# Design review: a minibinder for a Shimia thalassica acetyltransferase

The starting design was a helical minibinder of 92 residues that laid its third and fourth helices against a mostly helical surface of the target, ribosomal-protein-alanine acetyltransferase from Shimia thalassica. All structures and outcomes here came from computation, with nothing measured in an assay.

Target sequence: MIPAGVLQFAPSTEASAIELAELRALAMKPGLTRLGRYDDTRVRSRFLETFSPEHTTQVLDNGLLAAFFVLREQDDHLLLDHLYVHPDWQGQNIGRRVINHVIDQSSTKGLPVRLMALKESPANQFYQSCGFHKTGETAFDILYERPLP

Starting design: NEEEEEELQEEYVETMEEYIKELKKERPEKAKEIEKAYEEVKKNFKKMSKEDRRQIFEYGRALARLAMRSKSPVIRQKVLEFLNKARRLAQQ

A model of the two together, with the target as the first chain:
Amino acid sequence: MIPAGVLQFAPSTEASAIELAELRALAMKPGLTRLGRYDDTRVRSRFLETFSPEHTTQVLDNGLLAAFFVLREQDDHLLLDHLYVHPDWQGQNIGRRVINHVIDQSSTKGLPVRLMALKESPANQFYQSCGFHKTGETAFDILYERPLP
Amino acid sequence: NEEEEEELQEEYVETMEEYIKELKKERPEKAKEIEKAYEEVKKNFKKMSKEDRRQIFEYGRALARLAMRSKSPVIRQKVLEFLNKARRLAQQ
Repeated sequence: MIPAGVLQFAPSTEASAIELAELRALAMKPGLTRLGRYDDTRVRSRFLETFSPEHTTQVLDNGLLAAFFVLREQDDHLLLDHLYVHPDWQGQNIGRRVINHVIDQSSTKGLPVRLMALKESPANQFYQSCGFHKTGETAFDILYERPLP
Repeated sequence: NEEEEEELQEEYVETMEEYIKELKKERPEKAKEIEKAYEEVKKNFKKMSKEDRRQIFEYGRALARLAMRSKSPVIRQKVLEFLNKARRLAQQ
């Protein structure tokens, strides 16, 4: 396995939408299939309808799209709304490297980070290992916050 | 159900035709190419399965909305590719 090089964090544009929709569909497919909710067309169309390039950051490894995430500044926190890692970059700590980037933004802005993860997702253990702790839950999600140091 | 499909079809048609109309203002030759493919797909909806029509209406509506707001030649090419794929489904 070739380790990922130096990651570039780059803004997205409307022209990126279809490539991002494909990455998201690949990342979501196992979980949605397990829930009996996966539909090739709907997972893509819903992303295209709601895509927000001004809040979406692409994570590039030598110009290749390894991941993307949505980070929104709220009044009293940063919301990490989505984080998707391309399957071809699994096992290369891309998720942790994105979280480290987000933590740097948290420190710069003086705001804690919040996110949520599906209750049965392996992402729960990952976020806990990054310093996030549970603050609540919904029917389907666990809510997390990483406080300011 | 049939009412939901009719509504989805109407939304798709309205959105795609609006996109073509706006594109004609700026890129008339490209708009003509897209319009030709669109009209062929529209003419042949009855030859497609219900599932194929649902996919075309749902994705096509989202893609056309994206194309209108982005004004990107990359997205415009994707609209043409989508319509050409839909045309091939009508030929099966």

Early in the binder's third helix, Arg54 formed a salt bridge with target Asp39, while Gln55 and Glu58 leaned on target Thr41. Midway along, Tyr59 and Ala62 together covered target Arg44, Ser45, Leu48 and Glu49, and Arg61 and Arg65 paired with that glutamate. At the far end, Leu66, Arg69 and Ser70 met target Glu14. From the binder's fourth helix, Ile75 reached target Ala15 and Ile18, and Lys78 also lay against Ile18.

## Step 1: Positions 54 and 58

Arg54 to His with Glu58 to Val was predicted to be a probable impairment relative to the starting design. Arg54 had paired with target Asp39, while Glu58 had formed a salt bridge with target Arg42 and a hydrogen bond to target Ser45. The variant could not be placed reliably on the target. Losing those polar interactions was a possible cause, but the effects of the two mutations could not be separated.

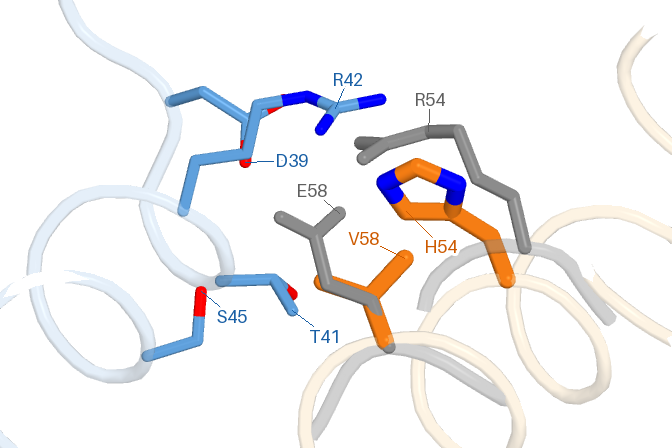
Arg54 to His and Glu58 to Val near target Asp39, Thr41, Arg42 and Ser45, with old side chains gray, new ones orange and target residues blue. Each close-up shows one of several predicted models, with close polar atoms joined by dashes; the description keeps to bonds found in a majority of the models.

## Step 2: Position 31

Assuming the binder acquired Ala31 to Gly, the complex was expected to be less stable. Ala31 sat in the second helix without a lasting target contact, and the variant had no dependable binding position, so contacts did not explain the result. Glycine favors helices much less than alanine does and may have loosened the fold.

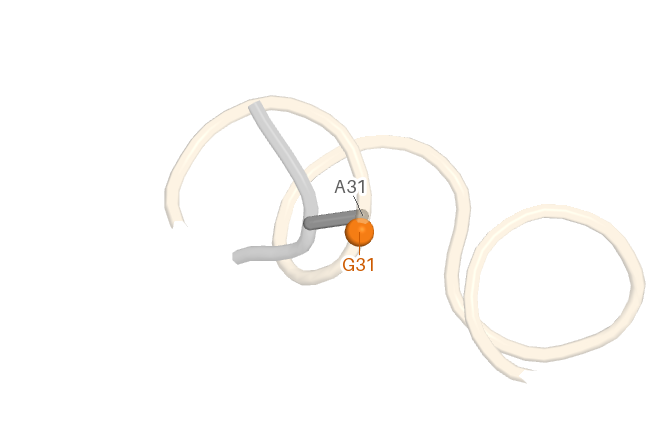
Ala31 to Gly, with no target residue near enough to draw.

## Step 3: Positions 55 and 58

With Gln55 to His and Glu58 to Ile, the binder was predicted to bind far more avidly, and both mutations were carried forward. His55 stayed against target Thr41 and added a hydrogen bond to it. Ile58 still rested on target Thr41 and Arg42, although the glutamate's salt bridge and hydrogen bond were gone. Isoleucine plausibly suited the threonine's methyl group and the arginine's hydrocarbon stem, but neither mutation was tested alone.

Elsewhere, binder Val74 came into contact with target Ala15, and binder Glu51 no longer sat near the like-charged target Asp39. Binder Arg61 lost its salt bridge to target Glu49, and binder Leu66 eased away from target Ala17.

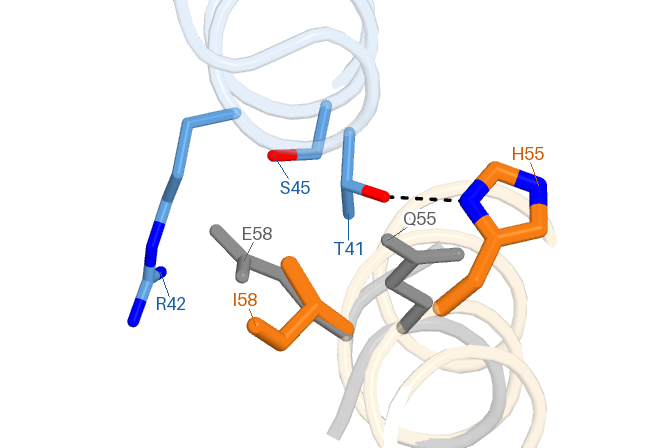
Gln55 to His and Glu58 to Ile beside target Thr41, Arg42 and Ser45.

## Step 4: Position 78

Lys78 to Gln gave a better predicted binder, which became the best design so far. Both side chains lay against target Ile18 from the fourth helix, so the contacts offered no clear reason. A neutral amide may have been easier to accommodate than a charge beside that hydrophobic residue.

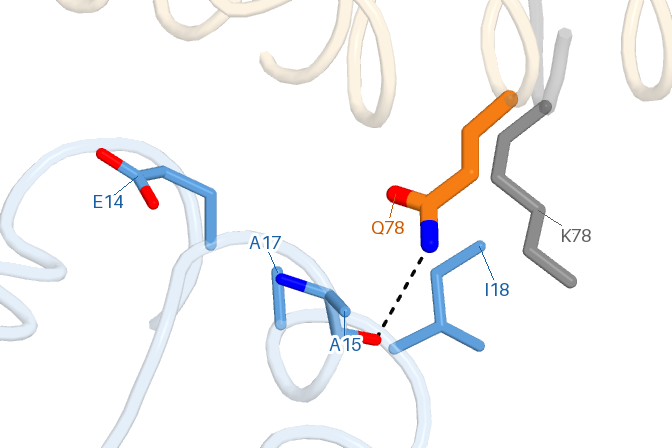
Lys78 to Gln near target Glu14, Ala15, Ala17 and Ile18.

## Step 5: Positions 58 and 75

Ile58 to Val with Ile75 to Val was computed to be a likely setback, and the pair was dropped. Each mutation shortened a side chain by one carbon. Position 75, by now resting on target Glu14, kept that contact. Val58 held on to target Thr41 but no longer reached Arg42, which made it the likelier cause. Binder Arg54 also ceased to sit close to the like-charged target Arg42, without rescuing the design.

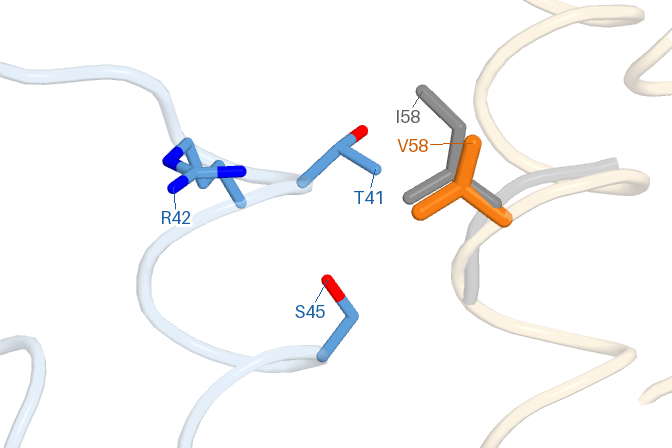
Ile58 to Val beside target Thr41, Arg42 and Ser45.

## Step 6: Positions 54 and 58

Once the binder took on Arg54 to His and Ile58 to Val, the modelled complex was far less stable than with the best design so far. His54 gave up the salt bridge to target Asp39 and only grazed Thr41, while Val58 again fell short of target Arg42. The loss was larger than in step 5, suggesting that the long, positively charged arginine mattered.

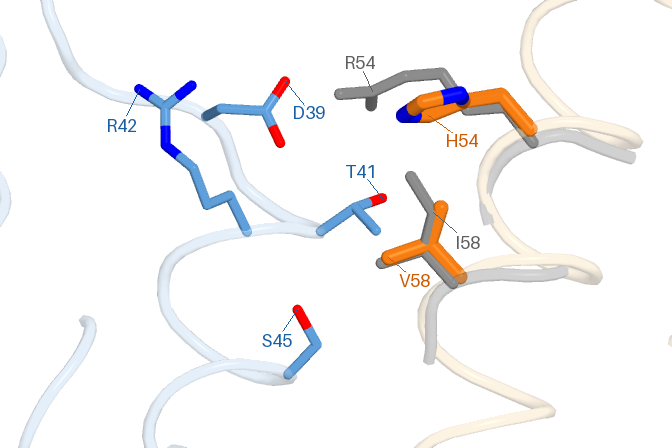
Arg54 to His and Ile58 to Val near target Asp39, Thr41 and Arg42.

## Step 7: Positions 8 and 54

With Leu8 to Asp and Arg54 to His, the binder was expected to bind much less avidly. Leu8, in the first helix, had brushed target Arg42, whereas Asp8 made no persistent contact despite its complementary charge. His54 settled against target Thr41 instead of pairing with Asp39. The missing salt bridge, a fold disturbed by the aspartate, or both could have been responsible.

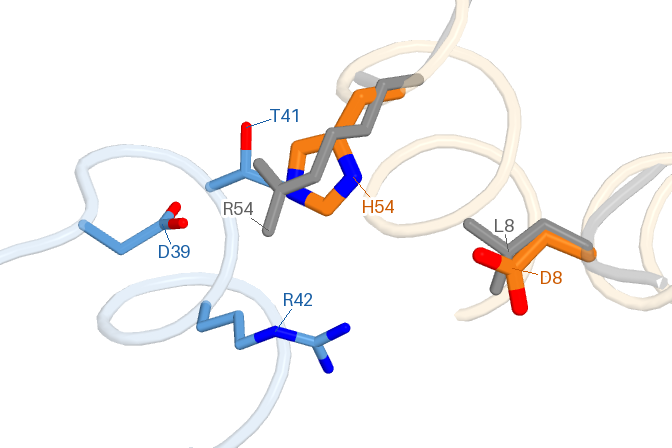
Leu8 to Asp and Arg54 to His with target Asp39, Thr41 and Arg42.

## Step 8: Position 58

Ile58 to Arg made a far worse binder in the prediction. The isoleucine had fitted against target Thr41 and Arg42, and no trustworthy arrangement of the complex emerged after the mutation. Arginine probably brought too much length and an unwelcome positive charge next to target Arg42.

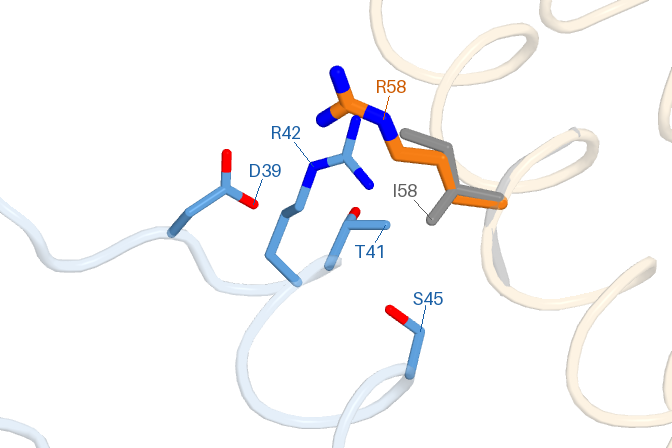
Ile58 to Arg, overlaid on the earlier design's pose, near target Asp39, Thr41, Arg42 and Ser45.

## Step 9: Positions 34 and 54

Ile34 to Val with Arg54 to His amounted to a large predicted impairment. Position 34, in the second helix, had no regular contact with the target before or after. His54 again lay on target Thr41 and lacked the salt bridge to Asp39. That recurring loss pointed toward position 54, although step 2 had shown that a mutation away from the interface could also hurt.

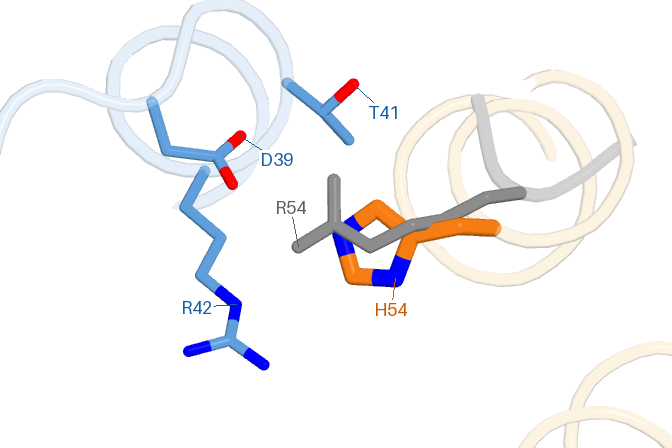
Arg54 to His beside target Asp39, Thr41 and Arg42.

## Step 10: Positions 59 and 63

Assuming the binder acquired Tyr59 to Leu and Leu63 to Glu, the complex was predicted to be much less stable. Both original residues had rested on target Leu48. Leu59 kept target Arg44 but exchanged Leu48 for Ser45, and Glu63 lay against target Ile18. Binder Ala62 also lost target Glu49.

New contacts from binder Leu66 to target Ala17 and from binder Ile75 to target Ile18 did not compensate. Uncovering the target's leucine and setting a carboxylate on its isoleucine were both plausible costs.

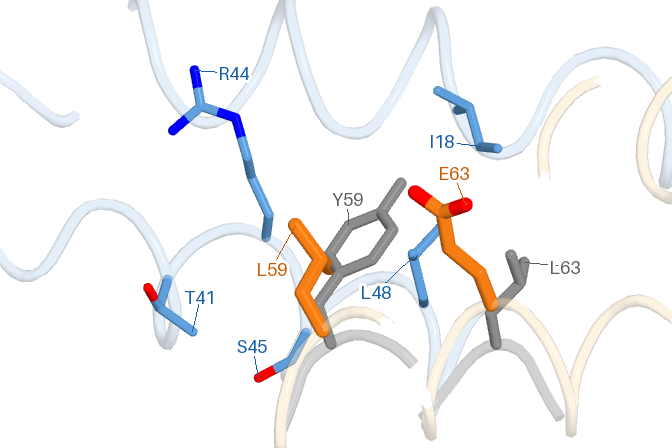
Tyr59 to Leu and Leu63 to Glu among target Ile18, Arg44, Ser45 and Leu48.

## Step 11: Position 68

With Met68 to Lys, the binder was expected to bind about as before, and the mutation was not kept. Although position 68 belonged to the third helix, neither side chain engaged the target consistently, which probably explained why the added charge mattered little.

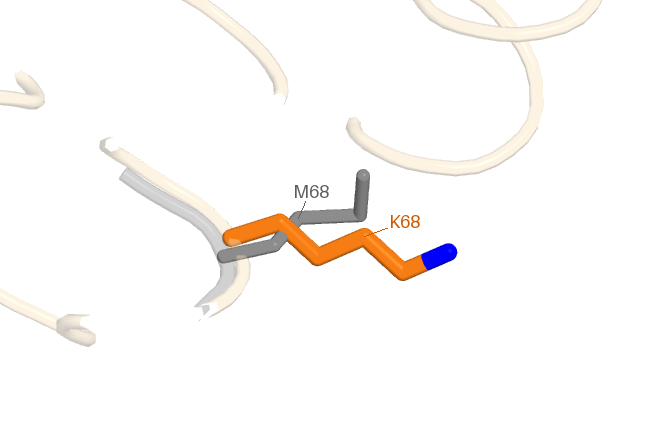
Met68 to Lys, with no target residue within drawing range.

## Step 12: Positions 65 and 66

Arg65 to Tyr with Leu66 to Ile yielded a far worse predicted binder. In the best design so far, Arg65 lightly touched target Glu49, and Leu66 skimmed target Ala17 and Leu48. The variant's placement was too uncertain to describe. Tyrosine removed a positive charge near an acidic residue, and isoleucine put a branch close to the helix backbone, so either might have spoiled the fit.

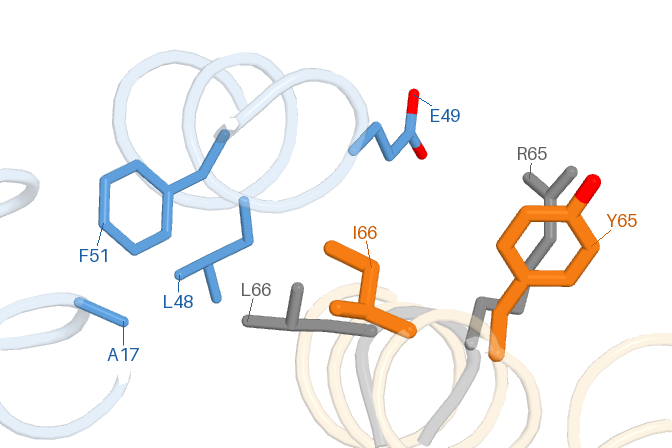
Arg65 to Tyr and Leu66 to Ile, overlaid on the earlier design's pose, near target Ala17, Leu48, Glu49 and Phe51.

## Step 13: Positions 54 and 59

Arg54 to His with Tyr59 to Ile was modelled as a severe impairment. The mutations removed the arginine that paired with target Asp39 and the aromatic ring that spanned target Arg44 and Leu48. No convincing binding position was found. Both positions had figured in earlier losses, but their shares in this one remained unknown.

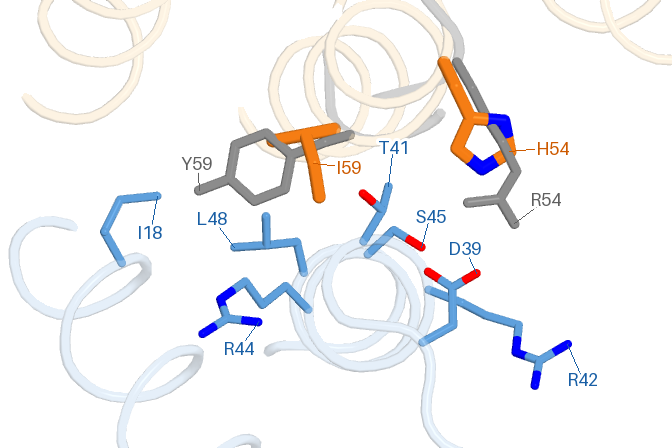
Arg54 to His and Tyr59 to Ile near target Asp39, Arg42, Arg44 and Leu48.

## Step 14: Positions 70 and 75

Once the binder took on Ser70 to Thr and Ile75 to Val, the computed complex was more stable, and both mutations were carried forward. Both positions lay against target Glu14 before and after, so the contacts did not reveal the cause. Adding a carbon on the third helix while removing one on the fourth may have refined the fit around that glutamate. Val75 had also appeared in the unsuccessful step 5, so it could not be called beneficial by itself.

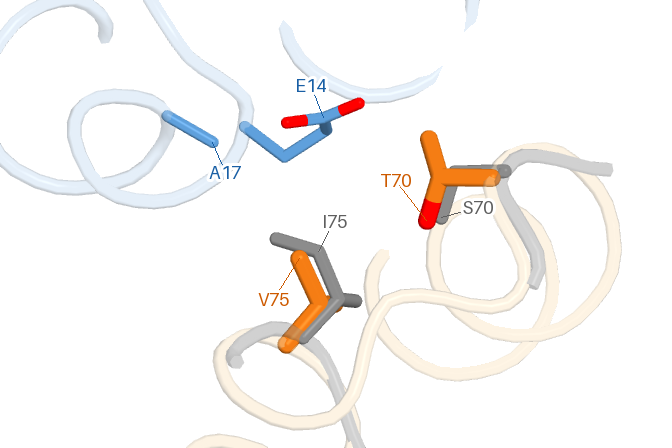
Ser70 to Thr and Ile75 to Val beside target Glu14 and Ala17.

## Step 15: Positions 63 and 78

With Leu63 to Trp and Gln78 to Glu, the binder was predicted to bind far less avidly than the new best design so far. Leu63 had by now only grazed target Leu48, whereas Trp63 pressed against target Ala17, Ile18 and Leu48, and binder Tyr59 gained target Ser45. Gln78 had been resting on target Ile18 and hydrogen bonding to the backbone of Ala15. Glu78 lost that bond and scarcely reached Ile18.

A charged glutamate cannot donate a hydrogen bond as glutamine can, which may have outweighed the added contact. The bulky tryptophan could also have crowded the interface.

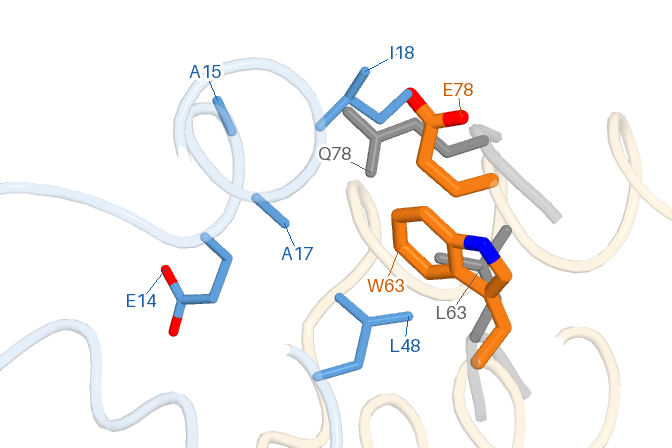
Leu63 to Trp and Gln78 to Glu among target Ala15, Ala17, Ile18 and Leu48.

## Step 16: Position 8

Leu8 to Ile brought essentially no change in predicted binding and was not retained. Both of these similar hydrophobic side chains just brushed target Arg42. Salt bridges appeared from binder Glu4 to target Arg42 and from binder Arg61 to target Glu49, and binder Leu66 met target Phe51, but these additions gave no clear benefit.

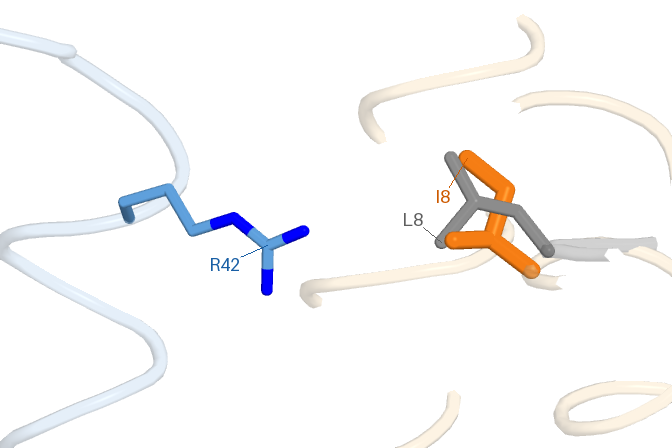
Leu8 to Ile near target Arg42.

## Step 17: Positions 58 and 75

Ile58 to Arg with Val75 to Phe was computed to be a major impairment. Ile58 had covered target Thr41 and Arg42, and Val75 had sat against target Glu14, but the variant could not be positioned with confidence. Arg58 alone had done similar damage in step 8, so the effect of the larger phenylalanine could not be judged.

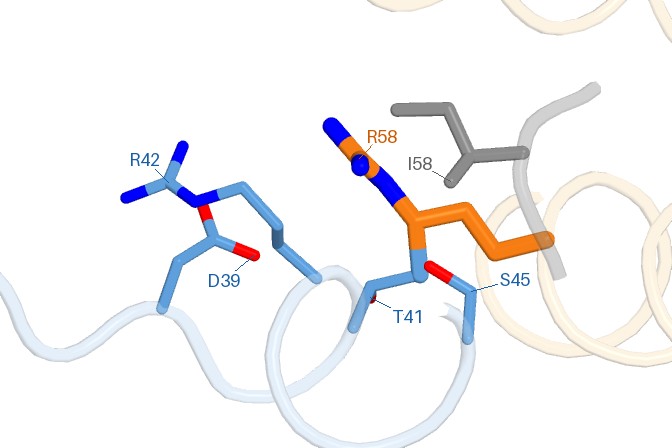
Ile58 to Arg near target Asp39, Thr41, Arg42 and Ser45.

## Step 18: Positions 63 and 65

Assuming the binder acquired Leu63 to Val and Arg65 to Asn, the complex was expected to be far less stable. Position 63 went from a faint contact with target Leu48 to faint contacts with Ile18 and Leu48. Arg65 had formed a salt bridge with target Glu49, whereas the shorter, neutral Asn65 found no lasting partner. Binder Ala62 also lost target Glu49, and binder Arg69 lost its hydrogen bonds to the backbone of target Glu49 and Phe51. The damage appeared to center on that glutamate, though neither mutation was isolated.

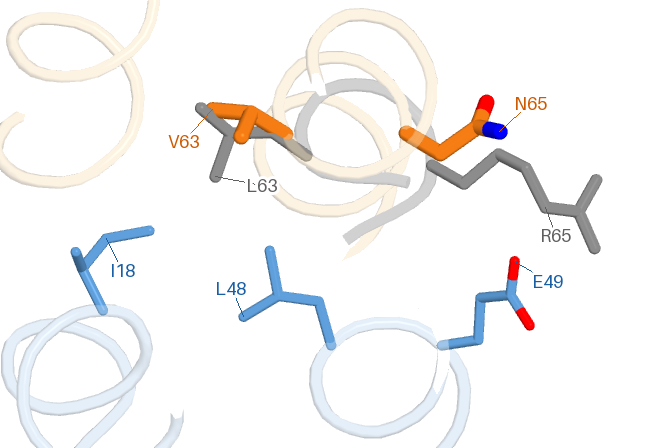
Leu63 to Val and Arg65 to Asn near target Ile18, Leu48 and Glu49.

## The final design and what the target favored

The best design overall came from step 14 and was predicted to bind far better than the starting design. It carried Gln55 to His, Glu58 to Ile, Ser70 to Thr, Ile75 to Val and Lys78 to Gln.

Final design: NEEEEEELQEEYVETMEEYIKELKKERPEKAKEIEKAYEEVKKNFKKMSKEDRRHIFIYGRALARLAMRTKSPVVRQQVLEFLNKARRLAQQ

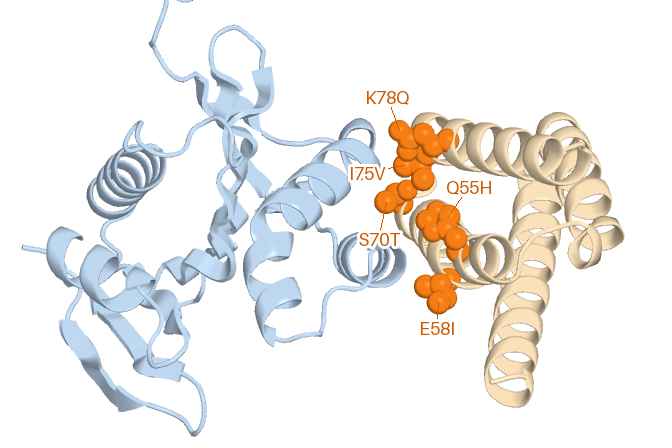
The final complex, with the target pale blue, the binder pale orange and side chains that differ from the start as orange spheres.

At the beginning of the binder's third helix, the predictions favored a long cation, Arg54, for target Asp39, along with a hydrogen-bonding His55 on target Thr41 and a hydrophobic Ile58 large enough to reach target Arg42. Farther along, they favored keeping the aromatic Tyr59 and small Ala62 over target Leu48, Arg65 paired with target Glu49, and Arg69 bonded to the nearby target backbone. Around target Glu14, Ala15 and Ile18, the preferred binder offered compact Thr70, Ser72, Val74 and Val75, with a neutral Gln78.

The predictions argued most directly against arginine at binder position 58 and glycine at 31. On evidence from paired mutations only, they also disfavored histidine at 54, valine at 58, glutamate at 78, and the replacements tried for Tyr59, Leu63 and Arg65. Overall, they favored closely fitting, uncharged side chains alongside the existing interface arginines over added bulk or extra salt bridges.